The starting design is a 74-residue minibinder that lays an N-terminal loop and two helices against its target, shikimate dehydrogenase (NADP(+)) from Pseudomonadota.

Target: MHPLITGNTRIYGLIGDPLRSAKSPMLLNRLFAEAQTDAVCIPMEVGTQGLAEFVKGARAVRNLAGLLVTMPHKQTMLEMVDMLHPTAREVGAINVVRCDPDGRWEGAVFDGLGCVLGMQRKGVSLHGKSVLLVGAGGSGRAIAIAIAAAGARSLIISDLDPQRATDLAQRAGEQGSCTVHAGPADPAGHDIVINATPLGMNPDDPMPIEAERLNPATTVVDIITRAEPTALLLEARARGCKTLDGQPMHVGQALLALRFLGFKEIEHRYSTGL

Starting design: MKNKYYSDEFKIDIAEIMRLLIKELKDDDDDDDDDLDDRKEAISGFLQSLEEAAEKSGDDDFAAEMRELKKAFE

The two are predicted to dock like this:
Amino acid sequence: MHPLITGNTRIYGLIGDPLRSAKSPMLLNRLFAEAQTDAVCIPMEVGTQGLAEFVKGARAVRNLAGLLVTMPHKQTMLEMVDMLHPTAREVGAINVVRCDPDGRWEGAVFDGLGCVLGMQRKGVSLHGKSVLLVGAGGSGRAIAIAIAAAGARSLIISDLDPQRATDLAQRAGEQGSCTVHAGPADPAGHDIVINATPLGMNPDDPMPIEAERLNPATTVVDIITRAEPTALLLEARARGCKTLDGQPMHVGQALLALRFLGFKEIEHRYSTGL
Amino acid sequence: MKNKYYSDEFKIDIAEIMRLLIKELKDDDDDDDDDLDDRKEAISGFLQSLEEAAEKSGDDDFAAEMRELKKAFE
């Protein structure tokens, strides 16, 4: 059921380019309707060249309460808010902006902690564990930093661009006592393996790791969300591994984003329904 | 102190989120959930990590709060 929109309705925007496959507006609007919250989330395709002008105009909109931010704007948005939440500061990206009534904008990014919380809710412990993360761009960046901060013992970051993996390893290693290095996509010897690449969105994609080297004791996480399991998850299951798809992370980051935006009542209901 | 991700600005929110997860776990205690012990271990481990980080930074109040939350598993 679509919410009735009036002049009293708070507006949330999803900005990115493209947005055709984005599921956040439908999820948020369903949650607003279920909680009888007078708010709506509107997807708005904004290209790179239009972002600055969009932000200037958006700051004039007094009933704009927040923005969800996706590709390609997550890094550029850092320069367009007034305050950085610790997550955005440490990751160097924003996926949500709270637009406070006094006109101040604060940016945060919850992909990484969302992944951590999603794993916890599914019984996957990071404390004292050895982790392999494949993919040092996009969500992988946020995940690496959150894992290192969450008390993993060690983290190996693998990426097709070795410099990107090395740079991220250095940054993540600053978050605590976690030992972080760049390395190969070899799952052997790791308690947890996380695919944060797009490999697996298509059936023809190569495997993101050397899957023949998986041990049944390893937990395999693939942040790709599809109706069917990815080839990686199917192979991991066949080898006896515990597996998680992208849904726990999606739920976890939504929980954090809703709380950040001030929706504690929806946060509770959303959490218990998951 | 090196864990800037869980800085003072975020600590209150983290504590409240951990309380939510603990409540969720206890509400599921009557379910036929075969991963309940694993979920307890994962949450307890994260609380331990936060406590250790708080102790290293000298934030005794936050460390004590993390220890208090860990009592849910005693």

The binder's loop lies near target Pro86 and Ala149, its first helix runs past Leu117, Arg121 and Arg259, and its second meets Gln120 and His127. All structures and binding effects here are computed, with none measured.

Q: Is the interaction with the target likely to be reinforced by L21F?

A: Yes, likely reinforced, and greatly. In the first helix, Leu21 touches only target Arg121, while Phe21 also reaches Leu117 and Leu255. The larger ring probably fills a hydrophobic gap, outweighing the salt bridges that binder Glu16 loses. The swap is kept.

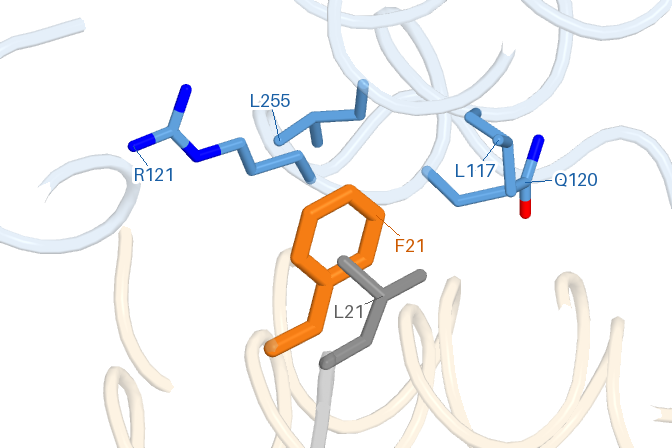
L21F beside target Leu117, Arg121 and Leu255, with the old side chain gray, the new one orange and target residues blue. The close-ups each come from a single predicted structure, whose polar contacts are dashed; the text goes by what most predictions agree on, which may be fewer bonds.

Q: I need a binder at least as good as the best design so far. Does the L20E candidate clear that bar?

A: No, it is predicted to fall short. Leu20 rests against target Glu267, whereas Glu20 finds no stable partner, perhaps because the two acids repel. Binder Glu16 regains its salt bridges, but hydrophobic contacts along the helix are lost.

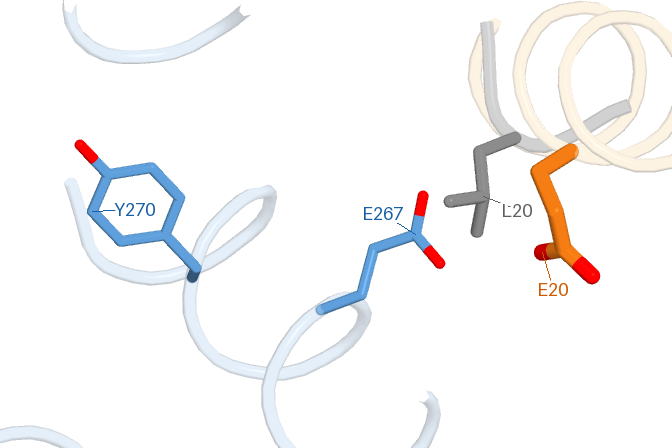
L20E beside target Glu267 and Tyr270.

Q: Is predicted binding better after Y5F, or not?

A: Not better; essentially unchanged. The loop ring shifts from target Thr87 to Leu113, Ile145 and Ala146, suggesting that the hydroxyl is dispensable. Tyr5 stays.

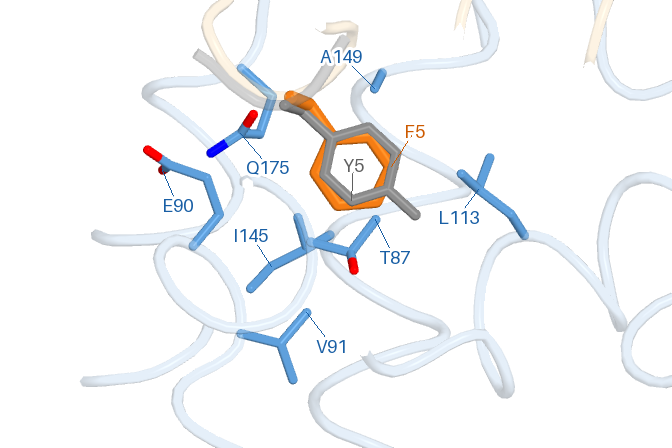
Y5F near target Thr87, Leu113 and Ile145.

Q: Might you tell me whether Y6M, I43L and S49G together make this a weaker binder?

A: Yes, a weaker one by prediction. Loop residue 6 loses its faint contact with target Ala149, while Leu43 touches Gln120 as Ile43 did. Gly49 gives up the serine's hydrogen bonds to target His127 and the Ala150 backbone. That loss is a plausible cause, though no swap is isolated.

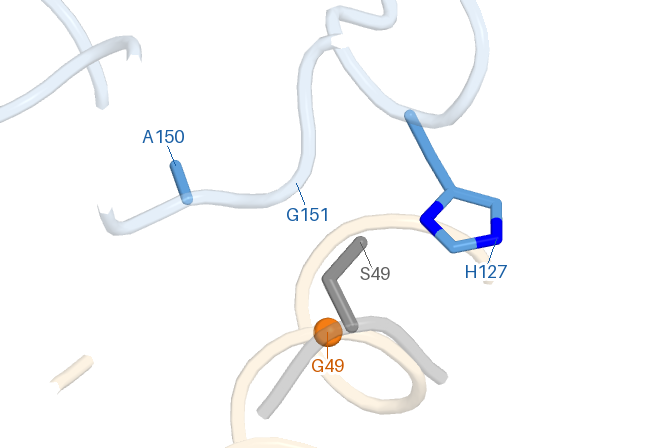
S49G beside target His127, Ala150 and Gly151.

Q: Is D13W likely to reinforce the interaction?

A: No, it is likely left as is. In the first helix, Asp13 forms a salt bridge with target Arg259. Trp13 instead lies against Phe110, Arg259 and Phe260, and binder Glu16 takes over the bridge. The trade appears even, and Asp13 stays.

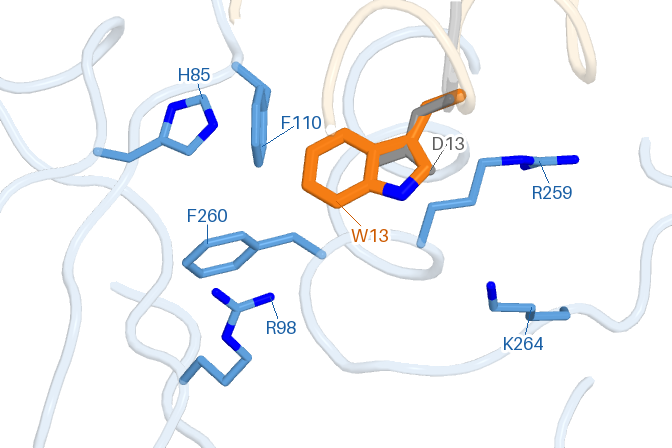
D13W near target Phe110, Arg259 and Phe260.

Q: Does a candidate with E16N, F21I and F46A at least match the best design so far?

A: No, it is predicted to fall far short. Asn16 still touches target Arg259, but Ile21 loses Leu117 and Leu255, and Ala46 in the second helix loses Val116 and Ala150. Removing both rings probably leaves hydrophobic surface uncovered, though the blame cannot be divided.

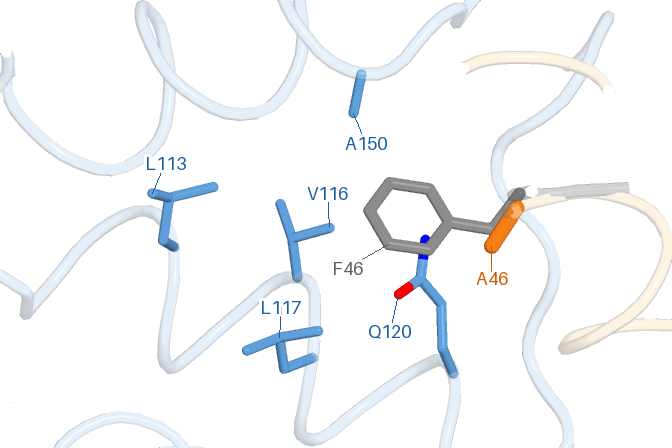
F46A near target Val116, Gln120 and Ala150.

Q: Is computed binding better after K2P, S7D and F46Y, or not?

A: Better, yes. Pro2 grazes target Gln175, where Lys2 had no lasting contact. Asp7 keeps the serine's contact with Pro86, and Tyr46 keeps the phenylalanine's with Val116, Gln120 and Ala150. These small shifts do not single out a cause. All three swaps are kept.

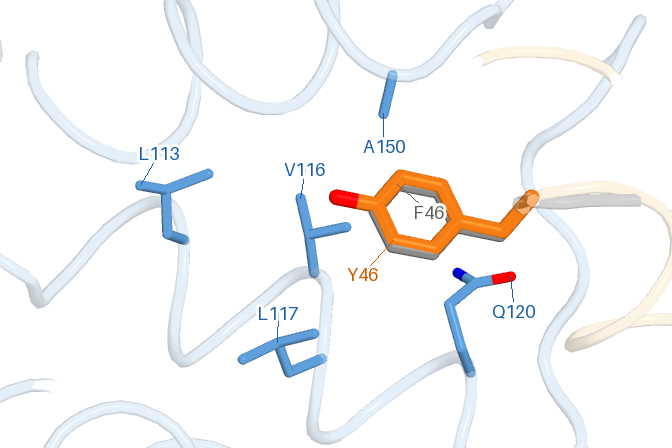
F46Y near target Val116, Gln120 and Ala150.

Q: I wonder, do N3S, L20E and F21L weaken the binder?

A: Yes, predicted binding is far weaker. Ser3 moves from the edge of target Ala149 and Gln175 to Arg89 and Glu90. Glu20 only brushes Arg259 and His268, where Leu20 sat against the latter, and Leu21 loses Leu117 and Leu255. The result fits the earlier single swaps at 20 and 21, though Ser3's share is unknown.

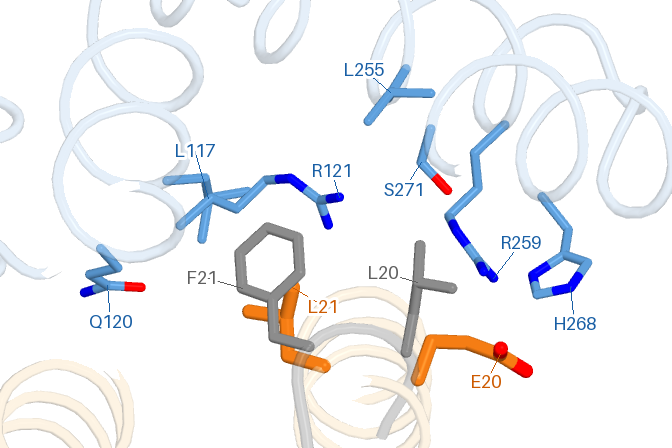
F21L and L20E near target Leu117, Arg121, Leu255 and His268.

Q: Is the interaction likely to be reinforced by E24S?

A: No, likely undermined. Late in the first helix, Glu24 forms a salt bridge with target Arg121. Short, neutral Ser24 holds no contact, so the lost charge pair is the probable cost.

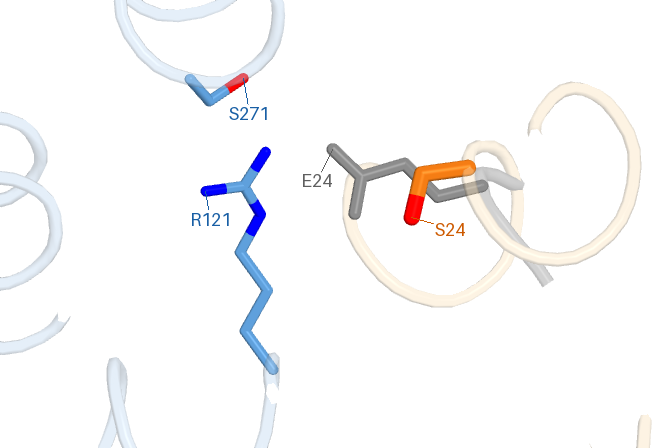
E24S beside target Arg121 and Ser271.

Q: Does Y5F, made on the current best design so far, clear the bar that design sets?

A: Yes, it is predicted to match it. Phe5 keeps target Thr87, Glu90, Leu113 and Ile145 while releasing Pro86 and Ala146. Either ring seems adequate, and Tyr5 stays.

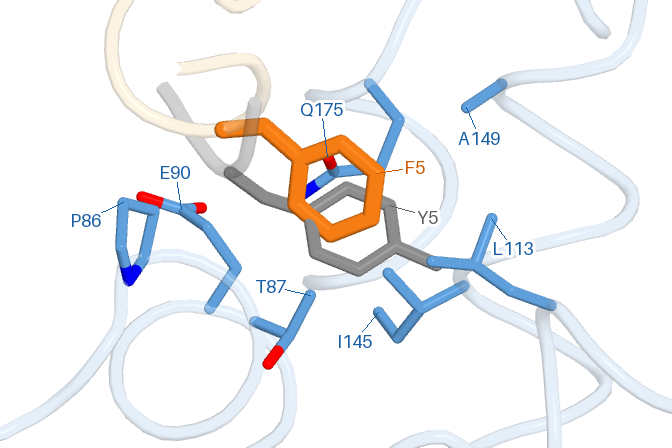
Y5F near target Thr87, Glu90, Leu113 and Ile145.

Q: Is modelled binding better after D7N, or not?

A: Not better; about the same. Asp7 sits against target Pro86, while Asn7 only skims His85 and Pro86. The charge appears unimportant in this setting. Asp7 stays.

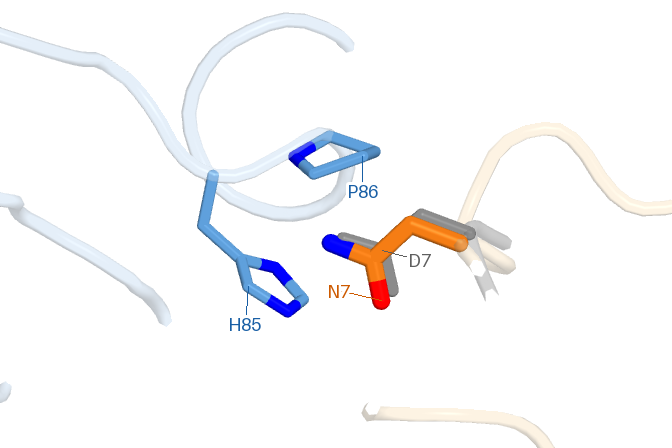
D7N beside target His85 and Pro86.

Q: Could you tell me if Y46H makes this a weaker binder?

A: Yes, a much weaker one in the prediction. His46 gains a hydrogen bond to target Gln120 but loses Val116 and Ala150. A smaller, more polar ring seems a poor cover for these nonpolar residues.

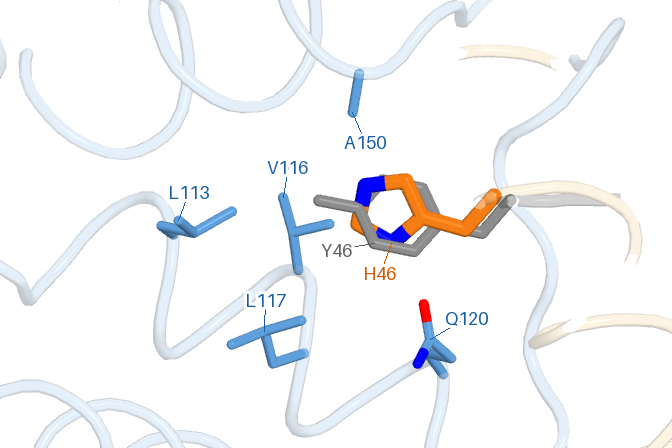
Y46H near target Val116, Gln120 and Ala150.

Q: Are Y5L, I17A and E24P likely to reinforce the interaction?

A: No, likely undermined severely. The candidate has no reliable placement, so its contacts are unknown. It removes Tyr5's ring, shrinks Ile17 where it met target Leu117, Leu255, Leu256 and Arg259, and replaces the Arg121 salt bridge with a proline that may distort the helix. Any of these could contribute.

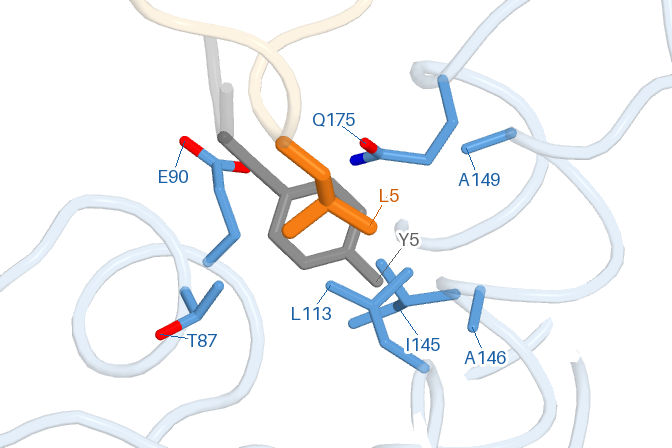
Y5L near target Thr87, Leu113 and Ile145.

Q: Is the A42E candidate at least as good as the best design so far?

A: No, it is predicted to fall well short, with no dependable bound position. In the second helix, Ala42 sits against target Gln120, Gly123 and Ser125. A long, charged side chain probably cannot fit there.

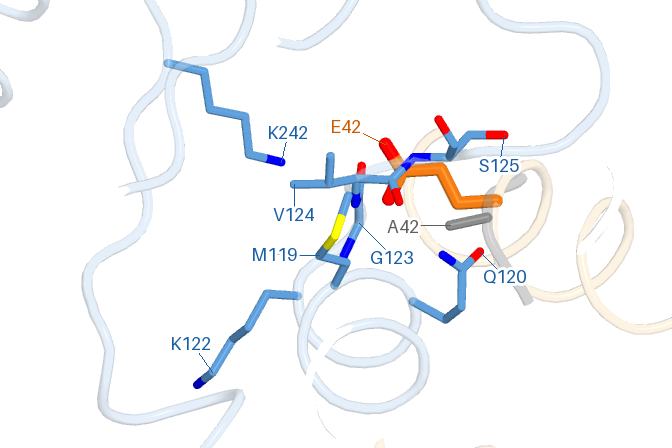
A42E, laid onto the earlier design's pose, near target Gln120, Gly123 and Ser125.

Q: Is predicted binding better after Y6I, D7Y and D38I, or not?

A: Not better; it is far worse, and how the binder sits becomes uncertain. Beforehand, Tyr6 touches target Leu113, Asp7 touches Pro86, and Asp38 in the second helix meets Gly123 and forms a salt bridge with Lys242. Ile38 cannot make that bridge, but the cause remains unresolved.

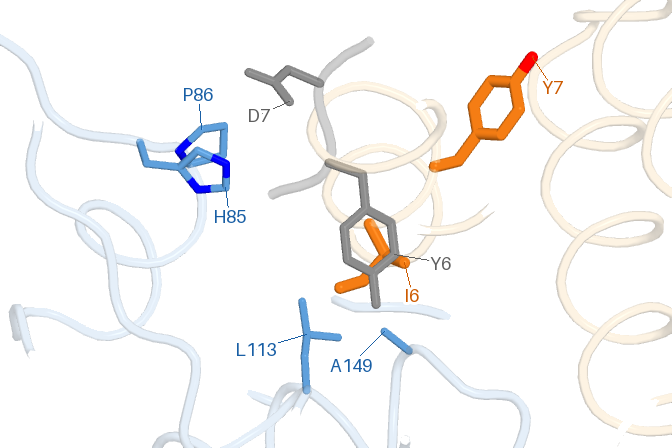
Y6I and D7Y near target His85, Pro86 and Leu113.

Q: I was wondering whether F10L makes this a weaker binder.

A: Not weaker; predicted stronger, in fact. Early in the first helix, Phe10 touches target Leu113 and Leu256, while Leu10 touches Leu113 and His85. Binder Asp7 gains a hydrogen bond to His85 and Ile14 reaches Leu113, so the smaller side chain may let its neighbours settle closer. The swap is kept.

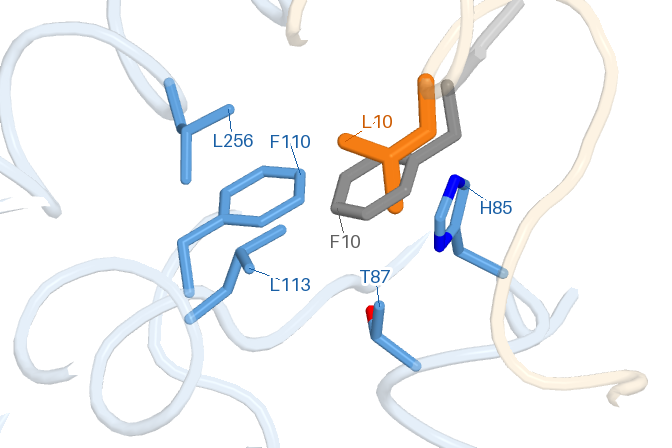
F10L near target His85, Leu113 and Leu256.

The best design overall carries K2P, S7D, F10L, L21F and F46Y. It has a confidently modelled interface and is predicted to bind far better than the start.

Final design: MPNKYYDDELKIDIAEIMRLFIKELKDDDDDDDDDLDDRKEAISGYLQSLEEAAEKSGDDDFAAEMRELKKAFE

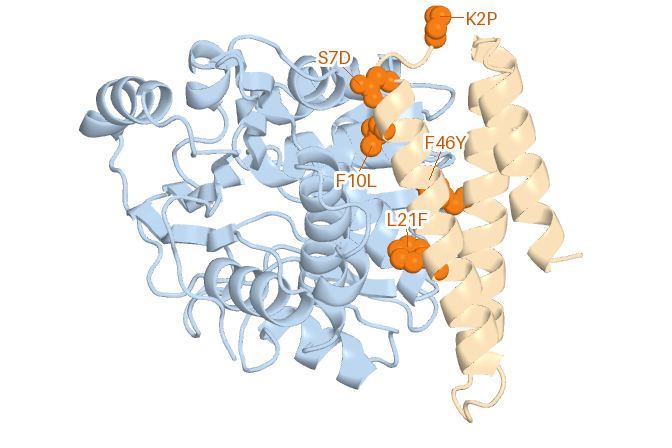
The final complex, with the target pale blue, the binder pale orange and side chains that differ from the start as orange spheres.

For this target, the predictions favor hydrophobic cover on its helices: phenylalanine at binder position 21 against target Leu117 and Leu255, and a large aromatic ring at 46 over Val116 and Ala150. They prefer leucine to phenylalanine at 10, and accept tyrosine or phenylalanine at 5 and aspartate or tryptophan at 13. They also favor leucine at 20, tiny alanine at 42 and glutamate at 24 to pair with target Arg121. Binder Ile17 and Ser49 look worth keeping, though each is changed only alongside other swaps. The choices to avoid are glutamate at 20 or 42, serine at 24, histidine at 46 and a smaller side chain at 21.